# Nanobody design against a DUF493 domain-containing protein from Bacteriovoracales

Target sequence: MISELEKFKALLDDQYTWPAPYLFKFIVPSTELKTLEGMVEGNKLSEKPSKNGKYTSVSFTSVCNSSDEVIQMYQKVSTIPGILSL

Starting nanobody, numbered sequentially along the chain: EVQLVESGGGLVKPGGSLRLSCAASGRTISDLDTAWFRQAPGKEREFVSAILRSGSTHYADSVKGRFTISRDNAKNSLYLQMNSLRAEDTAVYYCAASSLGLIDLGGLLYPYWGQGTLVTVSS

A model of the two together, with the target as the first chain:
């Protein structure tokens, strides 16, 4: 039985040869920006607030050694209420 | 393994309504984060709406207030109620699913996809 994580890993492994830079792009409610910043410490973030300031777009590139590392990042940030991935 | 099958597409006049269905099998839909995407001819696939297993929803700005996403756990199905349809809503509509716990507007993080159902909005 192939787990859905294995399907997601296969999609990533098809597009990347690890280690590779992976661009993470998120949109968060601005009230959750500090929480996201704490989860992704050690990365140089580009942060752009929305026009009305309610949301902030955050992007950064991290060199990932495997698709597992990419998935772990998504799983970690998924706990933030209202987070969106791009 | 999750299988998704869309239905409910068709021809409808501007201002009309249509309800799309996505029947899931292989997994209980309440354990999945599900979404609708669409692709118009010659355009890139775009996000329409999503519902997380928690029940949280999100809508693209272009459909907000006109479309409603919902699910029926007893029928293991996802729905998209489309009201006030416009010509620019013409597209193949796709159902997608994952278990990552977040909404992916780009569509790259969804391992499971249906084959699509065509919606044509024309006078």
């Amino acid at each position: 039985m192939i787990s859905e994580l294995e399907k997601f890993k296969a999609l990533l492994d098809d597009q990347y040869t690890w280690p590779a830079p992976y661009l993470f792009k998120f949109i968060v409610p601005s009230t959750e920006l500090k929480t996201l910043e704490g989860m992704v410490e050690g990365n140089k973030l580009s942060e752009k607030p929305s026009k009305n300031g309610k949301y902030t777009s955050v992007s950064f590139t991290s060199v990932c050694n495997s698709s597992d590392e990419v998935i772990q990042m998504y799983q970690k940030v998924s706990t933030i209420p209202g987070i969106l991935s791009l | 393994e999750v299988q998704l099958v869309e239905s409910g597409g068709g021809l409808v006049k501007p201002g009309g309504s249509l309800r799309l269905s996505c029947a899931a099998s292989g997994r209980t839909i309440s354990d999945l984060d599900t979404a609708w995407f669409r692709q118009a001819p010659g355009k890139e696939r775009e996000f329409v709406s999503a519902i997380l297993r928690s029940g949280s929803t999100h809508y693209a700005d272009s459909v907000k207030g006109r479309f409603t996403i919902s699910r029926d756990n007893a029928k293991n199905s996802l729905y998209l109620q489309m009201n006030s349809l416009r010509a620019e809503d013409t597209a193949v509509y796709y159902c997608a699913a994952s278990s990552l716990g977040l909404i992916d507007l780009g569509g790259l993080l969804y391992p499971y996809w249906g084959q699509g159902t065509l919606v044509t909005v024309s006078s």

All structures and effects here are computed predictions, assessed at the interface rather than measured.

## 1. Leu100Arg + Tyr112Thr

Leu100Arg + Tyr112Thr is predicted to bind far more weakly than its parent, the starting nanobody. In the parent's CDR3 loop, Leu100 rests on target Phe8, and Tyr112 lies against target Glu4 and Lys7. The mutant cannot be placed reliably on the target. Arginine brings charge to a nonpolar contact and threonine lacks tyrosine's reach, so either could be responsible.

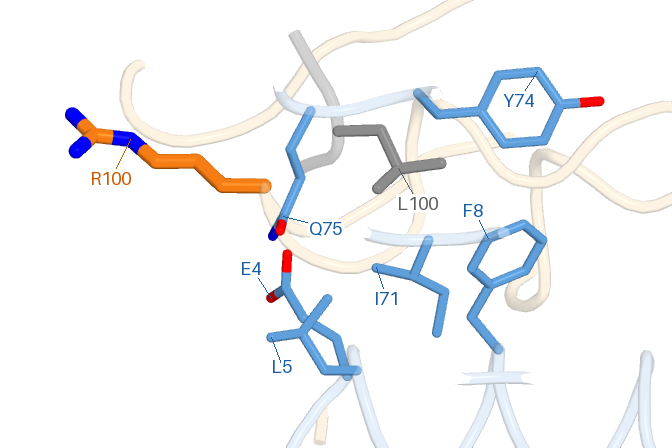
Leu100Arg overlaid on the parent's pose near target Leu5, Phe8 and Tyr74, with the old side chain gray, the new one orange and target residues blue. Only one of the repeated predictions is pictured each time, with dashes for its possible hydrogen bonds; only those that persist from model to model count as bonds in the text.

## 2. Ile103Leu + Leu109Met

Ile103Leu + Leu109Met gives a large predicted loss. Binder Ile103 touches target Leu84 and forms a backbone-to-backbone hydrogen bond with target Ser85, while binder Leu109 sits against target Phe8 and Tyr74. No dependable complex emerges for the mutant. Both replacements stay hydrophobic, which suggests that shape matters at one or both sites.

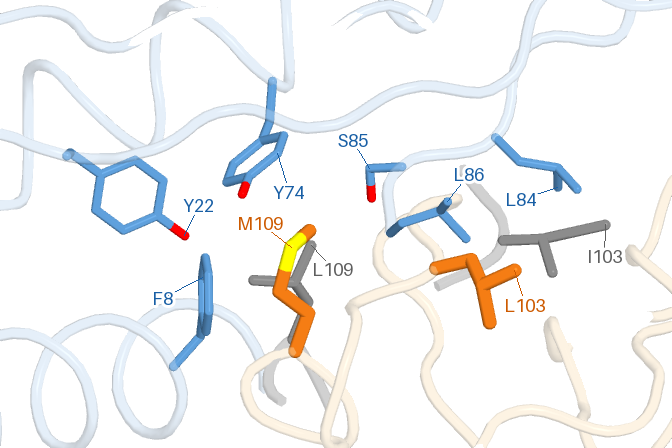
Ile103Leu + Leu109Met with target Phe8, Tyr74, Leu84 and Ser85.

## 3. Leu102Tyr + Leu105Asn + Tyr112Lys

With Leu102Tyr + Leu105Asn + Tyr112Lys, predicted affinity is lower. Binder residue 102 keeps target Tyr74 and Ser85 as partners but trades Ser78 for Phe8. Binder residue 105 loses target Leu84 and its backbone bond to Ser85, keeps Leu86, and hydrogen-bonds to the backbone of target Leu23. The new Lys112 finds no stable partner.

The whole nanobody shifts, bringing its Phe47 and Ala50 onto target Leu84 while its Asp104, Leu109 and Pro111 give up contacts. The new arrangement apparently does not make up for the lost CDR3 packing.

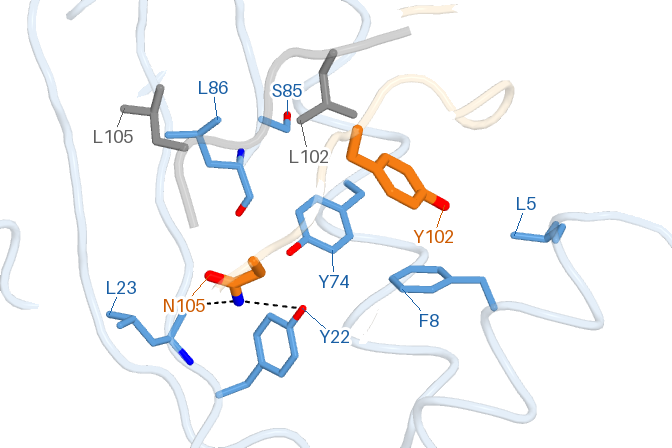
Leu105Asn + Leu102Tyr, with the parent overlaid on the new pose, near target Phe8, Leu23, Tyr74 and Leu86.

## 4. Arg27His + Asp104Gly + Leu109Ile

Arg27His + Asp104Gly + Leu109Ile sharply reduces predicted binding. In the parent, Arg27 of CDR1 forms a salt bridge with target Glu4, Asp104 touches target Ser85, and Leu109 meets target Phe8 and Tyr74. The mutant's placement is uncertain. Loss of charge, a looser loop and altered branching are all plausible causes.

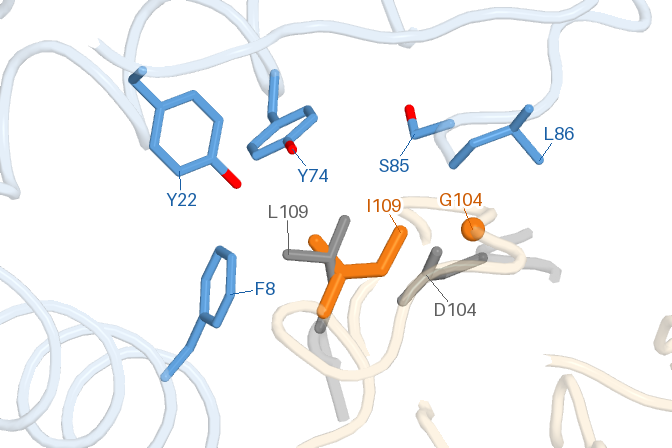
Leu109Ile + Asp104Gly with target Phe8, Tyr74 and Ser85.

## 5. Asp104Ser + Pro111Ala

Predicted affinity is much lower for Asp104Ser + Pro111Ala. The parent's Asp104 lies against target Ser85 and its Pro111 against target Lys7, whereas the mutant has no well-defined binding mode. Both side chains shrink, and removing proline may also relax a useful bend in CDR3.

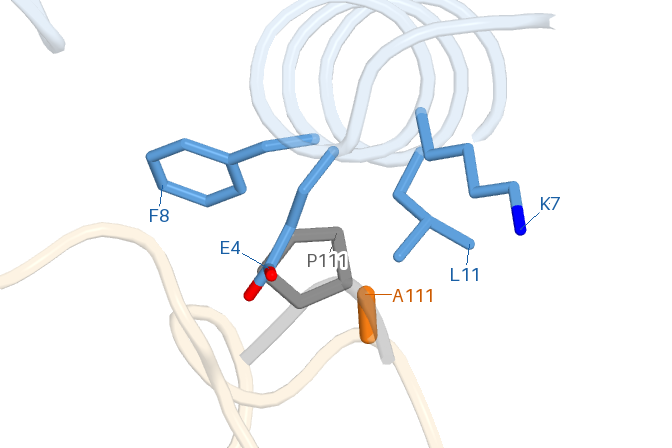
Pro111Ala with target Glu4, Lys7, Phe8 and Leu11.

## 6. Leu108Arg + Leu109Phe

Leu108Arg + Leu109Phe is predicted to bind much more weakly. Binder Leu108 only grazes target Phe8 and Leu11, while binder Leu109 nestles against target Phe8 and Tyr74. The mutant yields no trustworthy structure of the complex. A charge near nonpolar residues could be costly, as could a rigid ring in the space leucine occupied.

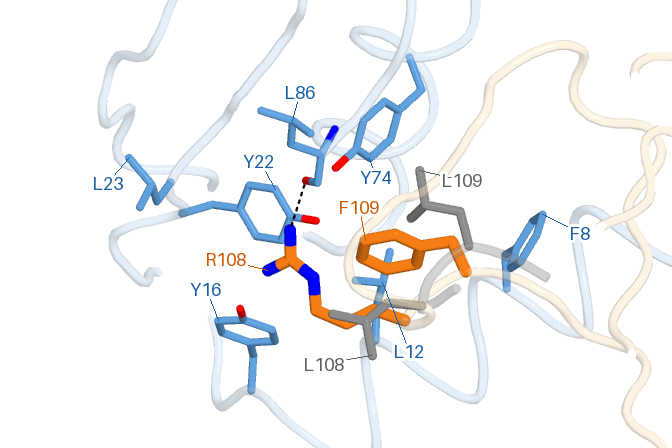
Leu109Phe + Leu108Arg with target Phe8, Leu12, Tyr22 and Tyr74.

## 7. His58Phe + Leu109Trp

His58Phe + Leu109Trp brings a steep predicted loss. The parent's His58, in CDR2, leans on target Leu84, and its Leu109 on target Phe8 and Tyr74. Tryptophan may be too bulky for that aromatic patch, but the mutant cannot be positioned with confidence, and the two replacements are not separated.

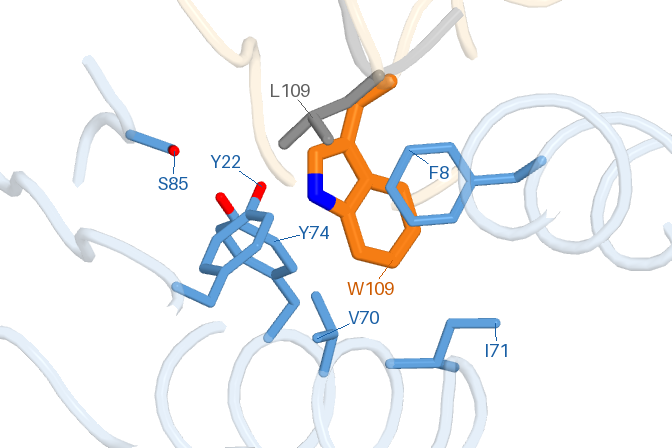
Leu109Trp with target Phe8, Tyr22 and Tyr74.

## 8. Ser99Arg + Leu105Ile + Leu109Arg

For Ser99Arg + Leu105Ile + Leu109Arg, predicted binding is greatly reduced. Binder Ser99 hydrogen-bonds to target Glu4, and binder Leu105 lies against target Leu84 and Leu86 while bonding to the Ser85 backbone. Arginine might seem a natural partner for Glu4, yet no convincing complex results. It may be too large at binder position 99 and too polar at 109, and branching at 105 could disturb the backbone pairing.

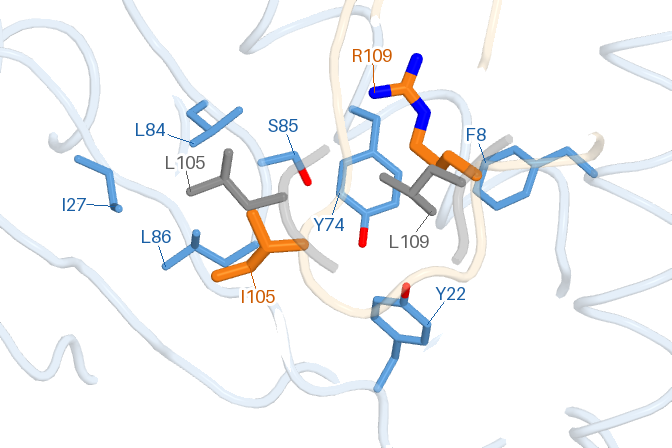
Leu109Arg + Leu105Ile with target Phe8, Tyr74, Leu84, Ser85 and Leu86.

## 9. Leu32Tyr + Arg53Met + Ser99Ala

Leu32Tyr + Arg53Met + Ser99Ala is predicted to bind far more tightly and becomes the parent. In CDR1, Tyr32 lies against target Glu4, which leucine hardly reached. Binder Ala99 exchanges serine's hydrogen bonds to Glu4 for simple packing, and its neighbor Leu100 gains a contact with target Leu5. Residue 53 of CDR2 has no lasting contact before or after.

Closer packing against this target helix may outweigh the lost hydrogen bonds, though no single replacement can take the credit.

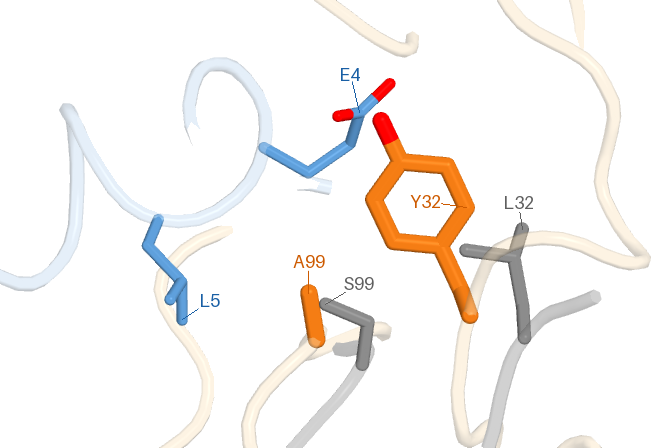
Ser99Ala + Leu32Tyr with target Glu4 and Leu5.

## 10. Ala99Trp + Asp104Leu

Ala99Trp + Asp104Leu has a far lower predicted affinity. In the new parent, Ala99 sits against target Glu4, and Asp104 both touches and hydrogen-bonds to target Ser85. The mutant's binding mode is unresolved. Tryptophan may crowd the target helix, and leucine's side chain cannot form hydrogen bonds.

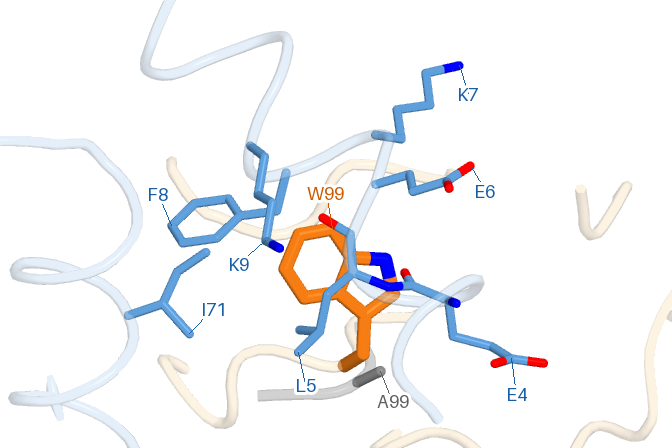
Ala99Trp overlaid on the parent's pose near target Glu4, Leu5, Lys7 and Phe8.

## 11. Leu102Ile + Leu108Gly

Leu102Ile + Leu108Gly improves predicted binding, and both replacements are carried forward. Binder Ile102 retains leucine's contacts with target Tyr74 and Ser85 and adds Phe26 and Ile83. Branching nearer the backbone seems to suit this hydrophobic patch. Binder residue 108 makes no steady contact in either form, although glycine could help the loop turn.

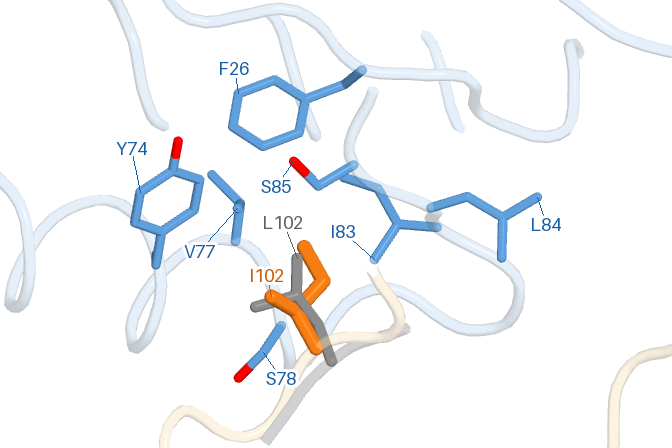
Leu102Ile with target Phe26, Tyr74, Ile83 and Ser85.

## 12. Tyr32His + Leu109Ile + Tyr112His

The result of Tyr32His + Leu109Ile + Tyr112His is a large predicted loss. The parent's Tyr32 now hydrogen-bonds to target Glu4, which His32 merely touches. Binder His112 loses tyrosine's contact with target Lys7 and only brushes Glu4. Binder Ile109 still meets target Phe8 and Tyr74, but the nanobody shifts and its Ile102 leaves Tyr74. A residue can therefore keep its partners while the fit around it changes.

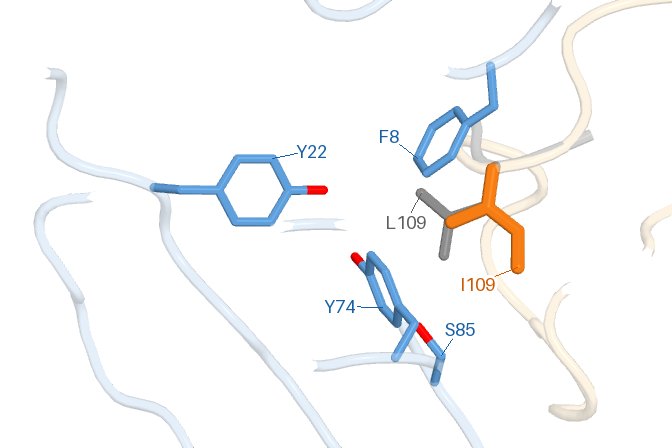
Leu109Ile with target Phe8, Tyr22, Tyr74 and Ser85.

## 13. Ile103Leu + Asp104Lys + Pro111Ala

Ile103Leu + Asp104Lys + Pro111Ala is predicted to bind far more weakly. The parent's Ile103 and Asp104 both hydrogen-bond to target Ser85, and its Pro111 rests on target Lys7 and Phe8. No reliable placement is found for the mutant. Changed branching, reversed charge and lost rigidity may each unsettle CDR3.

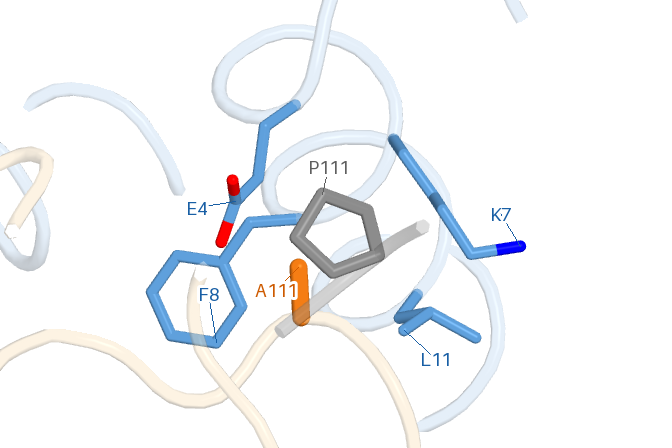
Pro111Ala beside target Lys7 and Phe8, with Glu4 and Leu11.

## 14. Tyr32Arg + Gly106Val + Tyr112Leu

Tyr32Arg + Gly106Val + Tyr112Leu leaves predicted binding essentially unchanged, so the parent is kept. Binder Arg32 forms a salt bridge with target Glu4 in place of a hydrogen bond. In CDR3, Val106 makes fuller contact with target Leu86, residue 112 moves from target Lys7 to Glu4, and Pro111 also reaches Glu4. However, binder Ala99 loses Glu4 and binder Asp104 lets go of target Ser85. The gains and losses appear to cancel.

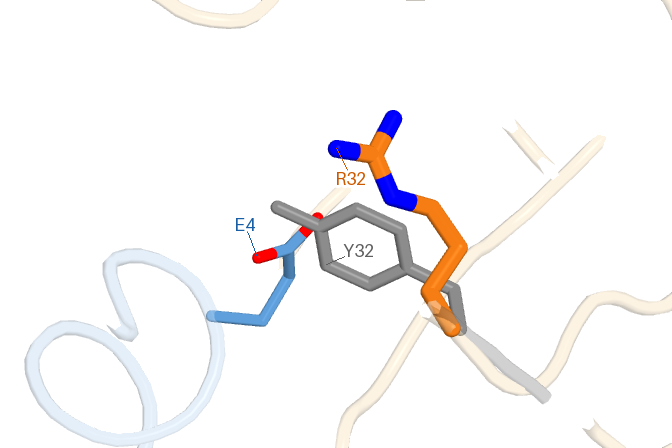
Tyr32Arg with target Glu4.

## 15. Gly101Arg + Ile103Leu + Asp104Gly

With Gly101Arg + Ile103Leu + Asp104Gly, predicted affinity is much lower. Binder Gly101 just skims target Ser78, while binder Ile103 and Asp104 hold target Ser85. The mutant's complex is too uncertain to interpret. Removing one glycine and introducing another may reshape this stretch of the loop, and Ile103Leu again accompanies a loss without being tested alone.

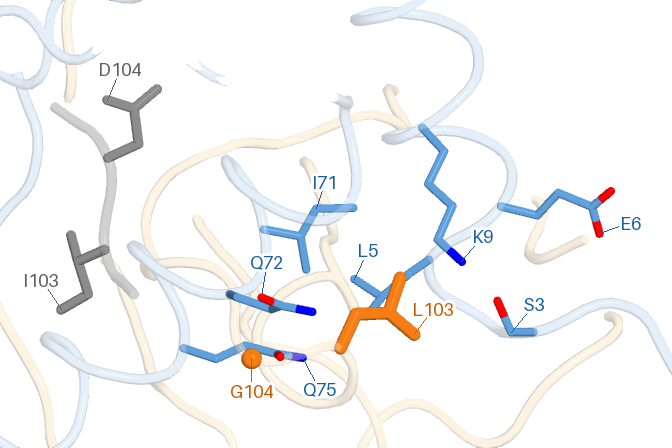
Ile103Leu + Asp104Gly overlaid on the parent's pose, with target Leu5, Lys9, Ile71 and Gln75.

## 16. Ser98Leu

Ser98Leu gives a predicted gain and becomes the parent. Serine at this CDR3 position has no stable partner, whereas leucine reaches target Phe8. In CDR1, Asp31 comes against target Glu4, and Tyr32 loses its hydrogen bond to that residue. The gain belongs to this one replacement, probably because it covers more of the nonpolar Phe8 ring.

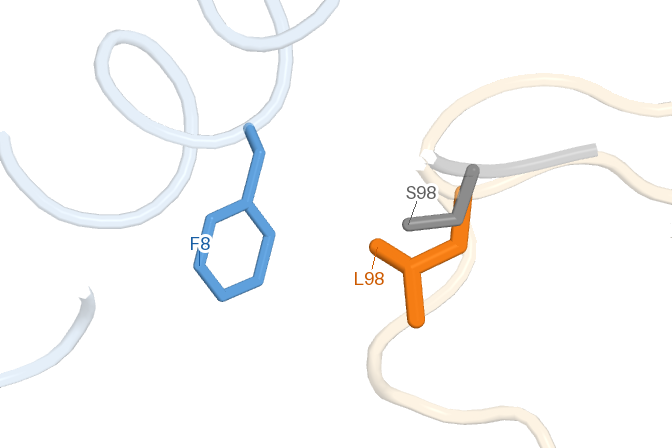
Ser98Leu with target Phe8.

## 17. Leu109Val

Leu109Val greatly reduces predicted binding. The parent's Leu109 spans target Phe8 and Tyr74, and the mutant settles into no credible complex. Valine is also hydrophobic, but it is shorter and branches nearer the backbone. Since mutants carrying Met, Ile, Phe, Trp or Arg here also fare poorly, albeit alongside other changes, the site seems to prefer leucine's particular shape.

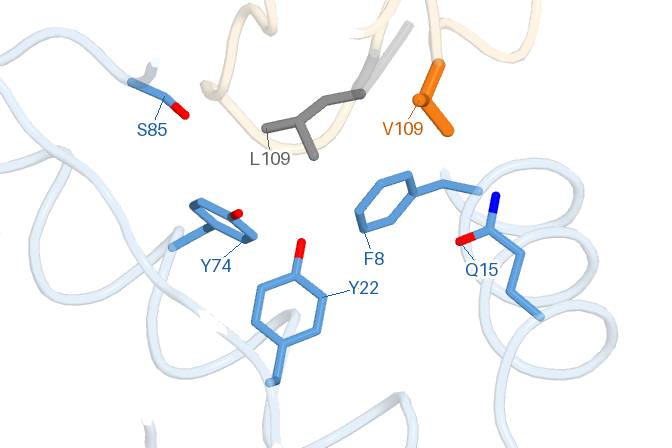
Leu109Val overlaid on the parent's pose near target Phe8, Tyr22 and Tyr74.

## What this target wants from a binder

The best design is mutant 16, which carries Leu32Tyr + Arg53Met + Ser98Leu + Ser99Ala + Leu102Ile + Leu108Gly. Its interface is modelled with confidence, and its predicted affinity is far higher than that of the starting nanobody.

Final sequence: EVQLVESGGGLVKPGGSLRLSCAASGRTISDYDTAWFRQAPGKEREFVSAILMSGSTHYADSVKGRFTISRDNAKNSLYLQMNSLRAEDTAVYYCAALALGIIDLGGGLYPYWGQGTLVTVSS

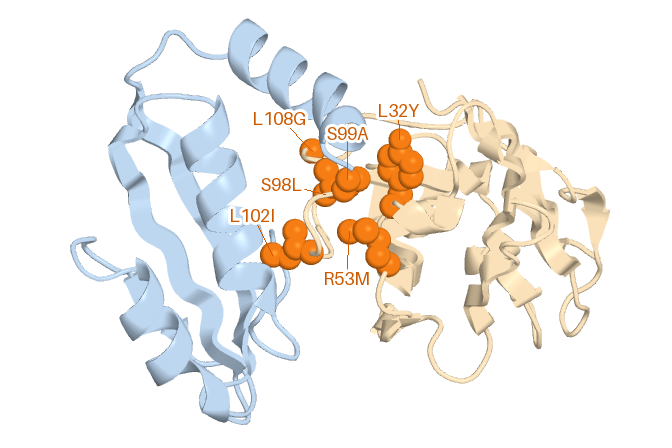
The final complex, with the target pale blue, the binder pale orange and side chains that differ from the start as orange spheres.

The predictions favor a hydrophobic CDR3 fitted around target Phe8 and Tyr74. The clearest evidence supports leucine at binder positions 98 and 109. Binder Leu100 extends this surface to target Leu5 and Ile71, and binder Ile102 extends it to target Phe26 and Ile83.

Along the target's Leu84–Leu86 tail, the models favor binder Ile103 and Leu105, which combine nonpolar packing with backbone bonds to target Ser85. Binder Asp104 adds a hydrogen bond and His58 adds packing. Near target Glu4 and Lys7, the favored binder has a small Ala99, a rigid Pro111 and tyrosines at 32 and 112, although Arg32 and Leu112 are tolerated together with Val106.

The predictions argue against replacing binder Leu109, even conservatively. With less certainty, because these replacements come in combination, they also disfavor bulk at binder position 99, charge at 100, changes to residues 103–105 and loss of Pro111.